# Nanobody variants against UPF0235 protein ENN38_01150

The target is UPF0235 protein ENN38_01150 from Actinomycetota.

Target sequence: MLDIKEHKSGIVLPIYVQIRSSRAGISEVAKDCLKIRVCSLAKEGKANRETVKILAKLFKVPKSKISILSGETARHKRILIQDVSKDYILMILEKYVFL

Starting nanobody (VHH), numbered sequentially along the chain: DVQLVESGGGLVQAGGSLRVSCAASGRTFSKLIMGWFRQAPGKEREFVAAIGAYSGSTYYADSVKGRFTISRDSAKNTVYLQMNSLKPEDTAVYYCAARYTYSSVGFNRPDAIEYWGQGTQVTVSS

A model of the two together, with the target as the first chain:
């Protein structure tokens, strides 16, 4: 099961970011993390902004409710998403295990 | 440690209906994506239907859409497959299948399945 942690203001989502992809989006709902693709190069800041944009669109939350708790310069990141439940996140992601 | 037990298979005439059931034991039912595969003699095991653990969303193979309905009863830890308008080509062993919500491979592939039942025979005569 994807290791989503509850947080006092929302949830913490473990992700892995693959840079320099030809298409942005979700690549896999893995046991340990959500794997996403971004088109941005390995330049600090650009990949993170694209990551937040993708997550905001996926979970239908404002970018302001998404922050990087750890791994800002690493491919493995812990993402805080405010004002959502673990069940809401799992409901959205579950559709990708049928692809 | 998760056991899946199918029941309700049998013989039915073409155009008829049949409901098969799958009871899950040993683990928390609420965390499992559950579904059905079937295997006709001499053929590969193929996906039939699935129901999500969290979303309740249902998914069907094209060959059964509009005729089959999957549902779940969390109180009984049971998944049902209602099969209507049955055809002779629906004749197969029907296998209950389950997995948790993660995978690099979609539920519609047999190699993505973590738990299998023993199967129940459904035979549709003309």
């Amino acid at each position: 099961m994807l290791d989503i942690k509850e947080h006092k203001s929302g949830i913490v989502l473990p992700i892995y970011v693959q840079i320099r992809s030809s298409r942005a989006g979700i690549s896999e709902v893995a046991k340990d993390c959500l794997k996403i693709r971004v088109c941005s190069l390995a330049k600090e800041g650009k990949a993170n902004r694209e990551t937040v944009k993708i997550l905001a669109k996926l979970f239908k939350v404002p970018k302001s409710k998404i922050s990087i708790l750890s791994g800002e310069t690493a491919r493995h990141k812990r993402i805080l998403i405010q004002d959502v439940s673990k069940d809401y996140i799992l409901m959205i992601l579950e559709k990708y295990v049928f692809l | 440690d998760v056991q899946l037990v199918e029941s309700g298979g049998g013989l039915v005439q073409a155009g008829g209906s049949l409901r098969v059931s799958c009871a899950a034991s040993g683990r928390t039912f609420s965390k499992l994506i559950m579904g059905w595969f079937r295997q006709a003699p001499g053929k590969e095991r193929e996906f039939v239907a699935a129901i999500g653990a969290y979303s309740g969303s249902t998914y069907y193979a094209d060959s059964v859409k509009g005729r089959f309905t999957i549902s779940r009863d969390s109180a009984k830890n049971t998944v049902y497959l209602q099969m209507n308008s049955l055809k002779p080509e629906d004749t197969a062993v029907y296998y209950c299948a389950a997995r948790y919500t993660y995978s690099s491979v979609g539920f519609n592939r047999p190699d993505a399945i973590e738990y299998w039942g023993q199967g129940t025979q459904v035979t549709v005569s003309s």

All structures and binding effects described here come from predictions of the complex and its interface, not from measurement.

## Lysine in place of Ser55

This mutation in the nanobody's CDR2 is predicted to impair binding relative to the starting design, which remains the incumbent, or best design so far. Ser55 hydrogen-bonds through both backbone and side chain to Glu94, on a target helix. With lysine, no reliable binding mode emerges. Although its charge complements glutamate, lysine is probably too long to reproduce the serine's close bond.

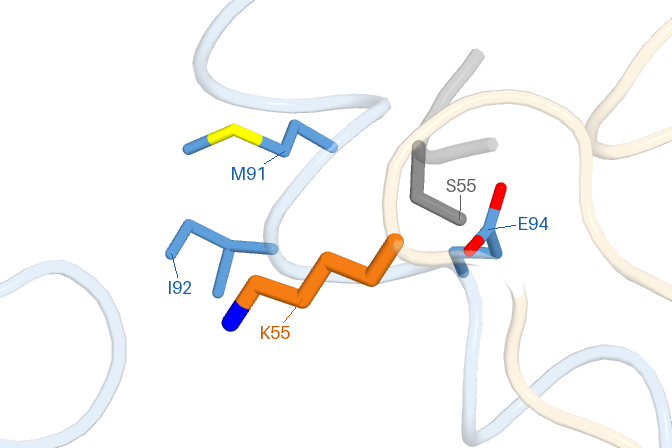
Lysine in place of Ser55 near target Met91, Ile92 and Glu94, with the old side chain gray, the new one orange and target residues blue. Only one of the repeated predictions is pictured each time, with dashes for its possible hydrogen bonds; a bond that most other predictions lack is treated as absent in the text.

## Proline in place of Gly52, serine in place of Gly56, phenylalanine in place of Tyr102, leucine in place of Phe107

The combination is computed to be unfavorable and is dropped. In the incumbent, both CDR2 glycines graze target Glu94. In CDR3, Tyr102 lies against target Met1, Ala30 and Lys31, and Phe107 against target Phe98. The variant's placement is uncertain. Replacing two glycines could strain CDR2, but no single mutation can be blamed.

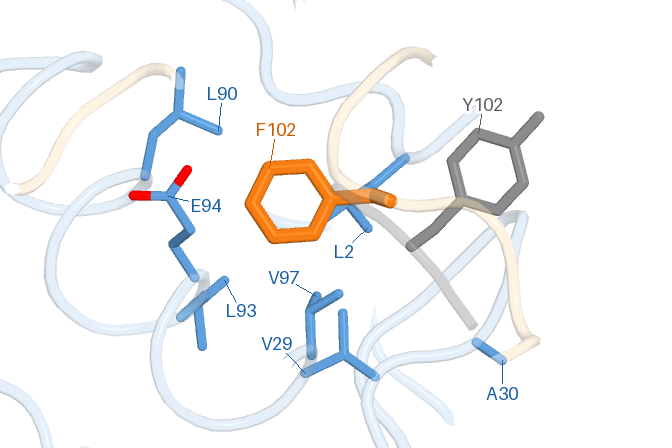
Phenylalanine in place of Tyr102, with target Val29, Ala30, Leu90 and Leu93.

## Asparagine in place of Ser103

The prediction is essentially unchanged, and Ser103 stays. This CDR3 serine forms a backbone-to-backbone hydrogen bond with Val29, on a target strand. Asparagine loses the bond and only brushes target Val29 and Val97, while the nanobody's Ser55 gains contact with target Lys95. The loss and gain may offset each other.

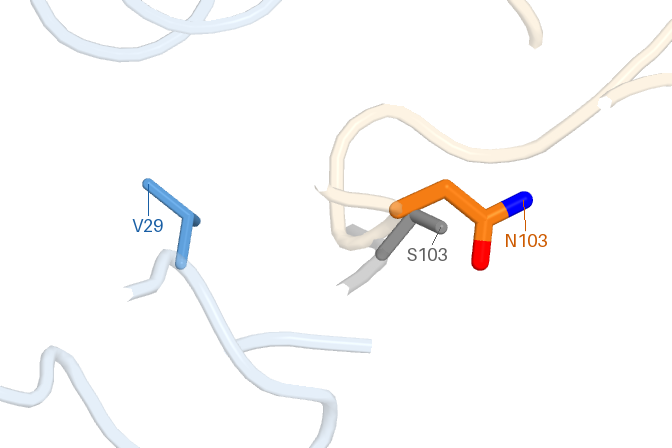
Asparagine in place of Ser103, beside target Val29.

## Asparagine in place of Ala50, phenylalanine in place of Tyr54

This CDR2 pair comes out behind in the prediction. The incumbent's Ala50 just reaches target Phe98, and Tyr54 rests on target Leu90, Met91 and Glu94, bonding to the last through its backbone. The variant has no dependable docking position. A larger, polar residue near Phe98 or the missing tyrosine hydroxyl could be responsible.

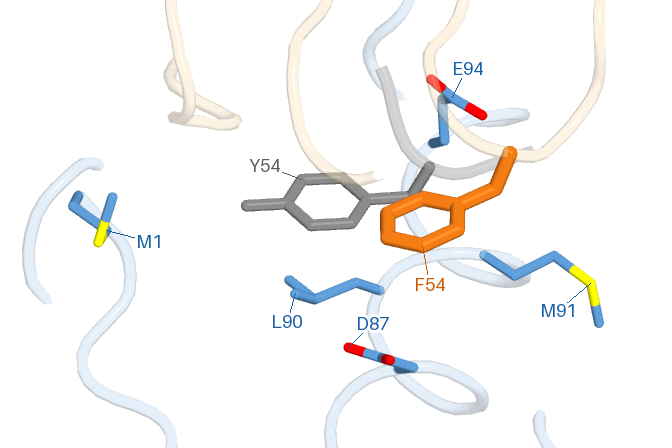
Phenylalanine in place of Tyr54, with target Asp87, Leu90, Met91 and Glu94.

## Leucine in place of Ile33, aspartate in place of Ala50, isoleucine in place of Tyr54, lysine in place of Tyr59

The modelled interface deteriorates, and the incumbent stands. Ile33 in CDR1 normally touches target Glu94 and Phe98, and Tyr59 in CDR2 also covers Phe98. The variant cannot be placed with confidence. It introduces two charges near that nonpolar ring and removes the aromatic side chain at 54, either of which could be costly.

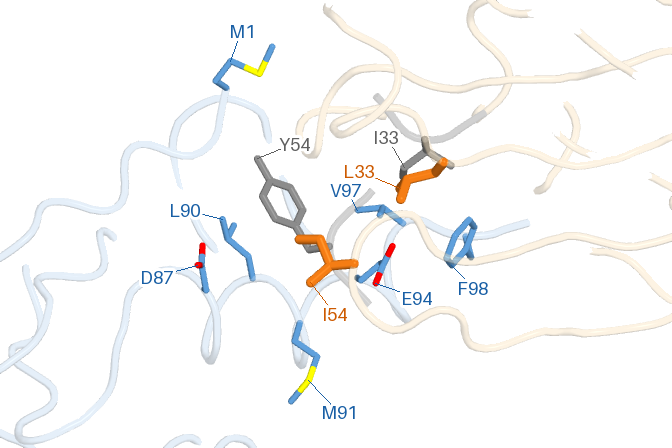
Isoleucine in place of Tyr54 and leucine in place of Ile33, with target Leu90, Met91, Glu94 and Phe98.

## Histidine in place of Gly52, leucine in place of Ser104, glycine in place of Phe107, arginine in place of Asn108

Together these mutations are predicted to impair binding and are discarded. In the incumbent's CDR3, Ser104 meets target Glu28, Phe107 pairs its backbone with target Val97 while covering Phe98, and Asn108 skims target Leu99. No convincing complex remains. Crowding at 52 and loss of the ring at 107 are plausible causes, though neither is isolated.

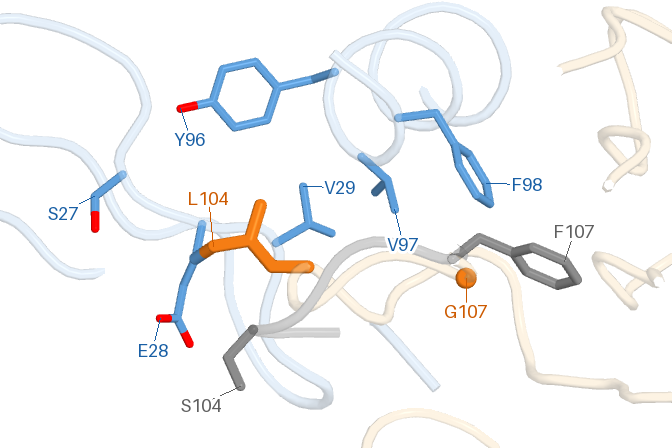
Leucine in place of Ser104 and glycine in place of Phe107, with target Glu28, Val97 and Phe98.

## Alanine in place of Gly52, phenylalanine in place of Tyr54, glycine in place of Tyr102, threonine in place of Ser104

The variant falls behind the incumbent in the prediction, and its orientation on the target is unresolved. Three mutations are modest, whereas glycine at 102 removes the whole side chain that reaches target Met1, Ala30 and Lys31. With positions 52, 54 and 104 also altered, the cause remains open.

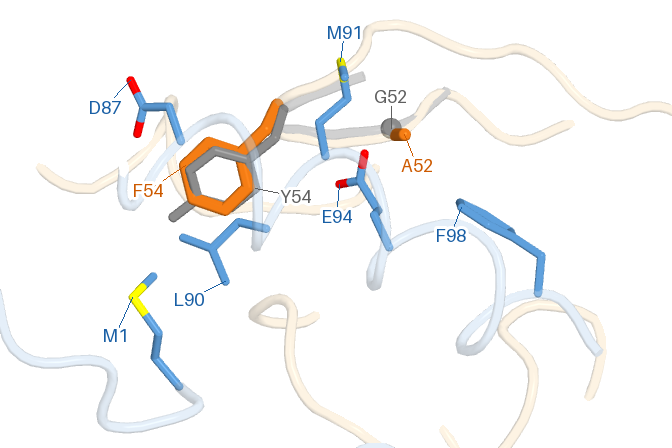
Phenylalanine in place of Tyr54 and alanine in place of Gly52, overlaid on the incumbent's pose near target Leu90, Glu94 and Phe98.

## Leucine in place of Tyr102

Predicted binding holds level, so the tyrosine is retained. Leucine gives up target Met1, Ala30 and Lys31 and settles against target Leu2, Val29, Leu90 and Leu93. This nonpolar patch suits an aliphatic side chain, and the exchange of contacts appears roughly even.

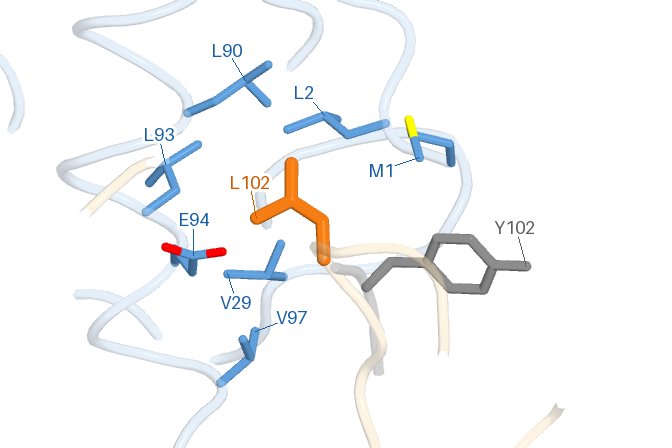
Leucine in place of Tyr102, with target Leu2, Val29, Leu90 and Leu93.

## Leucine in place of Phe107

The mutation is computed to be about neutral and is not adopted. Leucine still leans on target Phe98, although the backbone bond to target Val97 disappears. A smaller hydrophobic residue seems adequate here, so this mutation alone is unlikely to explain the setback of the earlier combination containing it.

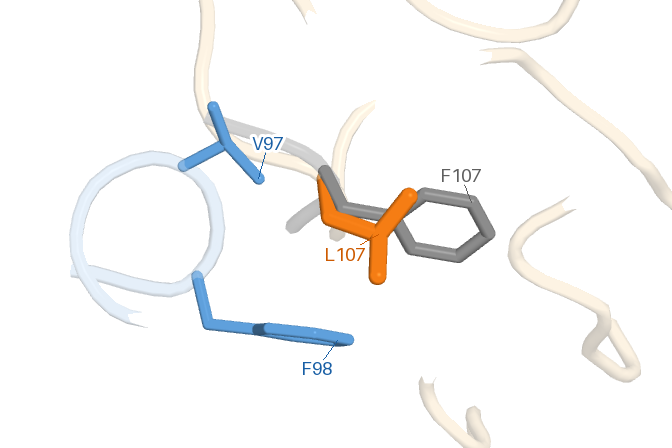
Leucine in place of Phe107, with target Val97 and Phe98.

## Tyrosine in place of Gly52

On its own, this mutation is computed to be unfavorable. Gly52 sits at the edge of contact with target Glu94 and Phe98, and with tyrosine the model finds no trustworthy arrangement. There is probably little room between CDR2 and the helix, a reading consistent with the combinations carrying proline, histidine or alanine here.

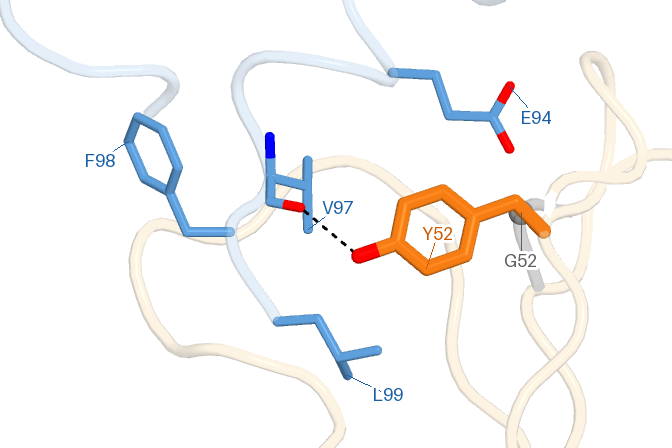
Tyrosine in place of Gly52, with target Glu94, Val97, Phe98 and Leu99.

## Leucine in place of Thr101, threonine in place of Tyr102

The modelled interface improves, and this CDR3 variant becomes the incumbent. Leu101 lies against target Glu94 as threonine did, while Thr102 keeps target Ala30 and Lys31 but releases Met1. Elsewhere, the nanobody's Ser55 gains target Lys95 and Tyr59 gains target Leu99. Leucine may offer the helix more nonpolar surface, though the credit belongs to the pair.

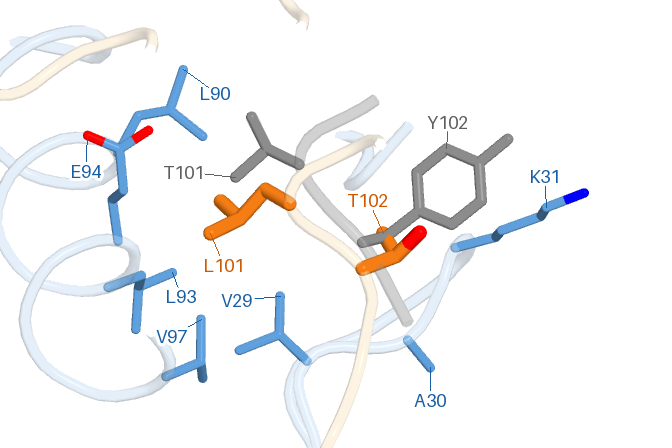
Threonine in place of Tyr102 and leucine in place of Thr101, with target Ala30, Lys31, Leu93 and Glu94.

## Threonine in place of Lys31, tryptophan in place of Tyr54, aspartate in place of Gly56, glycine in place of Ala112

This set is predicted to improve binding, and all four mutations carry forward. In the preceding incumbent, Tyr54 covers target Leu90 and Glu94. Tryptophan adds target Met1, Asp87 and Met91 while preserving the backbone bond to Glu94. Thr31 in CDR1 reaches target Met1, where the lysine had no stable partner. Asp56 stays marginal to the interface, and Gly112 in CDR3 stays outside it.

The nanobody's Thr102 and Ser103 gain hydrogen bonds to the backbone of target Val29, and Ser57 meets target Phe98. Thr102 lets go of target Ala30 and Lys31, and Tyr59 of target Leu99. The broader tryptophan ring is a plausible contributor, but is not tested alone.

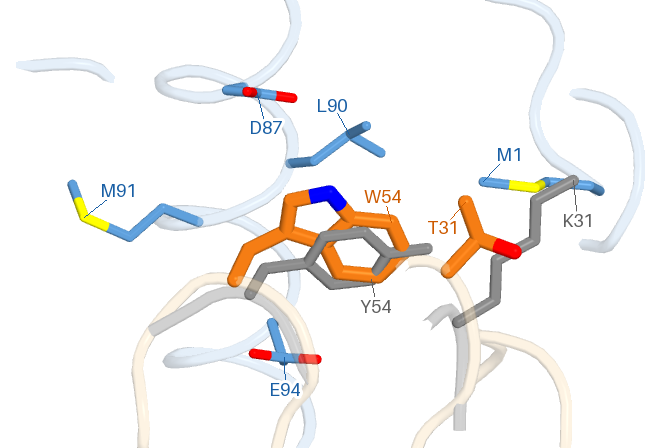
Tryptophan in place of Tyr54 and threonine in place of Lys31, with target Met1, Asp87, Leu90, Met91 and Glu94.

## Methionine in place of Tyr59, asparagine in place of Leu101

The pair comes out far behind in the prediction and is set aside. In the incumbent, Tyr59 covers target Phe98 and Leu101 sits against target Glu94 and Val97. The variant lacks a credible binding mode. A polar amide may be a poor partner for the valine, although methionine could share the blame.

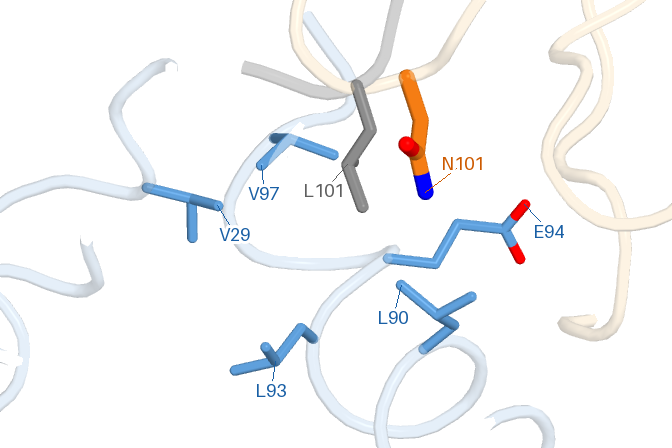
Asparagine in place of Leu101, with target Leu93, Glu94 and Val97.

## Methionine in place of Ile51, leucine in place of Thr58, valine in place of Leu101, lysine in place of Ser104

The modelled interface deteriorates sharply, so the incumbent remains. Its Ile51 and Thr58 in CDR2 only skirt target Phe98, whereas Ser104 now hydrogen-bonds to target Glu28. The variant's docking is uncertain. Valine may fall short of the helix, and lysine may overshoot the glutamate, but their effects cannot be separated.

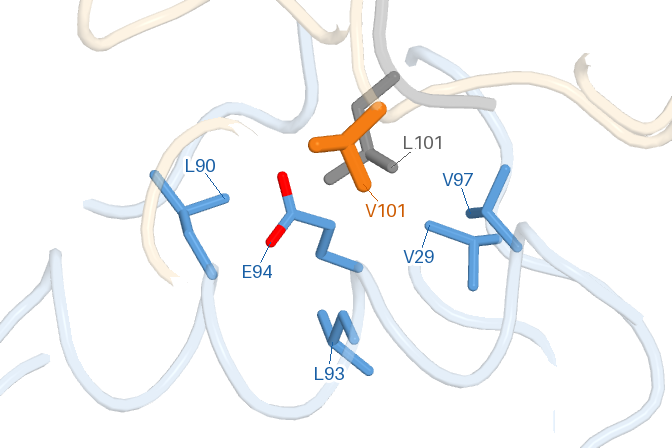
Valine in place of Leu101, with target Val29, Leu93, Glu94 and Val97.

## Isoleucine in place of Tyr59

This single mutation is computed to be favorable and joins the incumbent. Isoleucine contacts target Phe98 just as tyrosine did, while the nanobody's Ala50 loses its contact with that ring. A compact, branched side chain may fit more snugly, but the contacts themselves do not explain the gain.

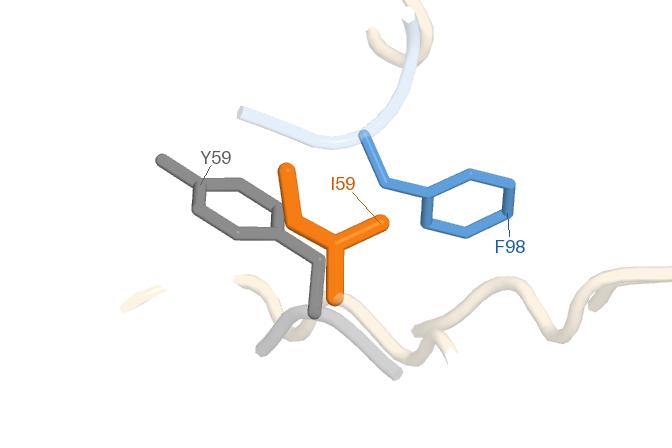
Isoleucine in place of Tyr59, against target Phe98.

## Methionine in place of Ala50, isoleucine in place of Ala53, tryptophan in place of Ser57, isoleucine in place of Ser104

These mutations are predicted to impair binding severely and are rejected. The incumbent's Ala53 bonds through its backbone to target Glu94, Ser57 touches target Phe98, and Ser104 bonds to target Glu28. With all four small residues enlarged, no reliable complex is found. The bulk probably crowds the helix, and isoleucine at 104 has no hydroxyl for the glutamate.

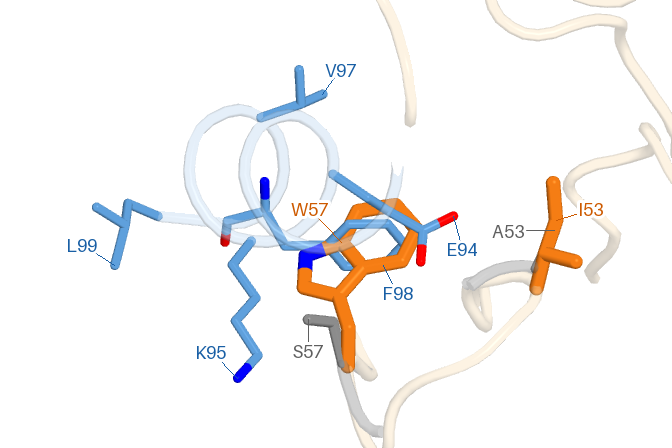
Tryptophan in place of Ser57 and isoleucine in place of Ala53, overlaid on the incumbent's pose near target Glu94, Lys95 and Phe98.

## Tyrosine in place of Trp54, alanine in place of Ser57, tyrosine in place of Ile59, tyrosine in place of Thr102

The variant, which restores three original tyrosines, is computed to be strongly unfavorable and is not kept. Tyr54 loses target Asp87 and Met91, and Ala57 loses target Phe98, which Tyr59 still touches. Tyr102 returns to target Met1, Ala30 and Lys31, giving up the bond to target Val29.

The side-chain bonds from Ser103 to target Val29 and from Ser104 to target Glu28 also vanish, as does Tyr100's contact with target Lys31. Ile33 gains target Glu94, which apparently cannot offset the losses along both helix and strand.

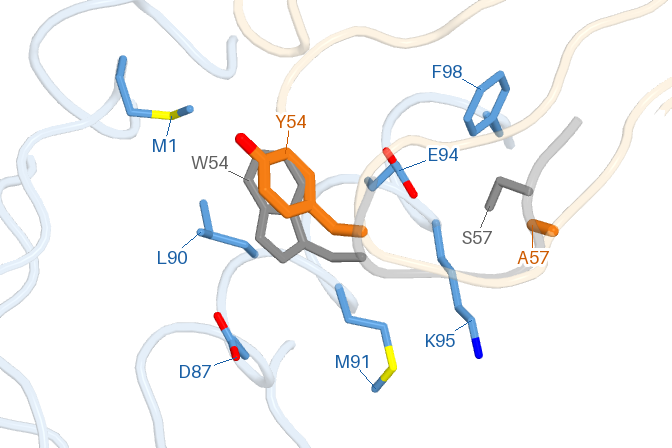
Tyrosine in place of Trp54 and alanine in place of Ser57, with target Asp87, Met91, Glu94 and Phe98.

## Aspartate in place of Ser57, threonine in place of Ser103

In the prediction, this pair trails the incumbent by a wide margin. Asp57 keeps target Phe98 and adds a salt bridge to target Lys95. Thr103 preserves both hydrogen bonds to target Val29 and adds packing against target Val29 and Val97. These contacts do not account for the decline, though burying a charge or squeezing in a methyl group could carry a cost.

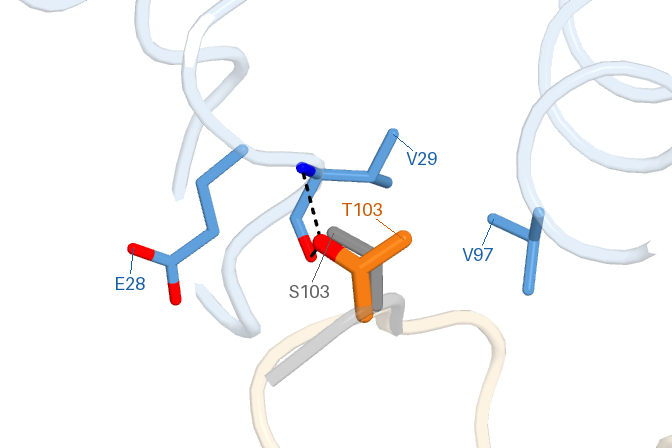
Threonine in place of Ser103, with target Glu28, Val29 and Val97.

## The resulting design and the target's preferences

The best design carries Thr31, Trp54, Asp56, Ile59, Leu101, Thr102 and Gly112. It comes out far ahead of the start in the prediction, with a confidently modelled interface.

Final sequence: DVQLVESGGGLVQAGGSLRVSCAASGRTFSTLIMGWFRQAPGKEREFVAAIGAWSDSTIYADSVKGRFTISRDSAKNTVYLQMNSLKPEDTAVYYCAARYLTSSVGFNRPDGIEYWGQGTQVTVSS

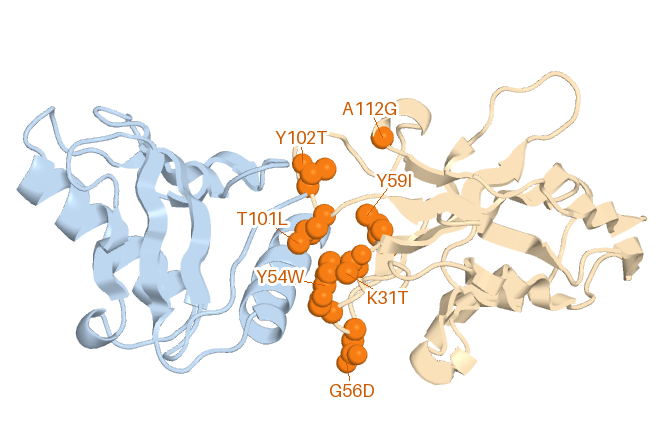
The whole final complex, with the target pale blue, the nanobody pale orange and side chains that differ from the start as orange spheres.

Along the target helix, the predictions favor nonpolar cover: a broad ring at nanobody position 54 over target Leu90 and Met91, leucine at 101 against target Leu93 and Val97, and Ile33, Ile59 and Phe107 around target Phe98. Only the preference for isoleucine over tyrosine at 59 is a gain shown in isolation, and leucine serves about equally at 107 in the starting design.

The polar partners favor small residues. Target Glu94 takes hydrogen bonds from the backbone of nanobody positions 53 to 55 and from the Ser55 hydroxyl. On the strand, the hydroxyls of Thr102 and Ser103 bond to the backbone of target Val29, and that of Ser104 to target Glu28.

The predictions argue most directly against bulk at 52 and lysine at 55. Combinations that enlarge 50, 57 or 104, or shorten Leu101, also fare poorly, and extra contacts, even a salt bridge, do not guarantee better predicted binding.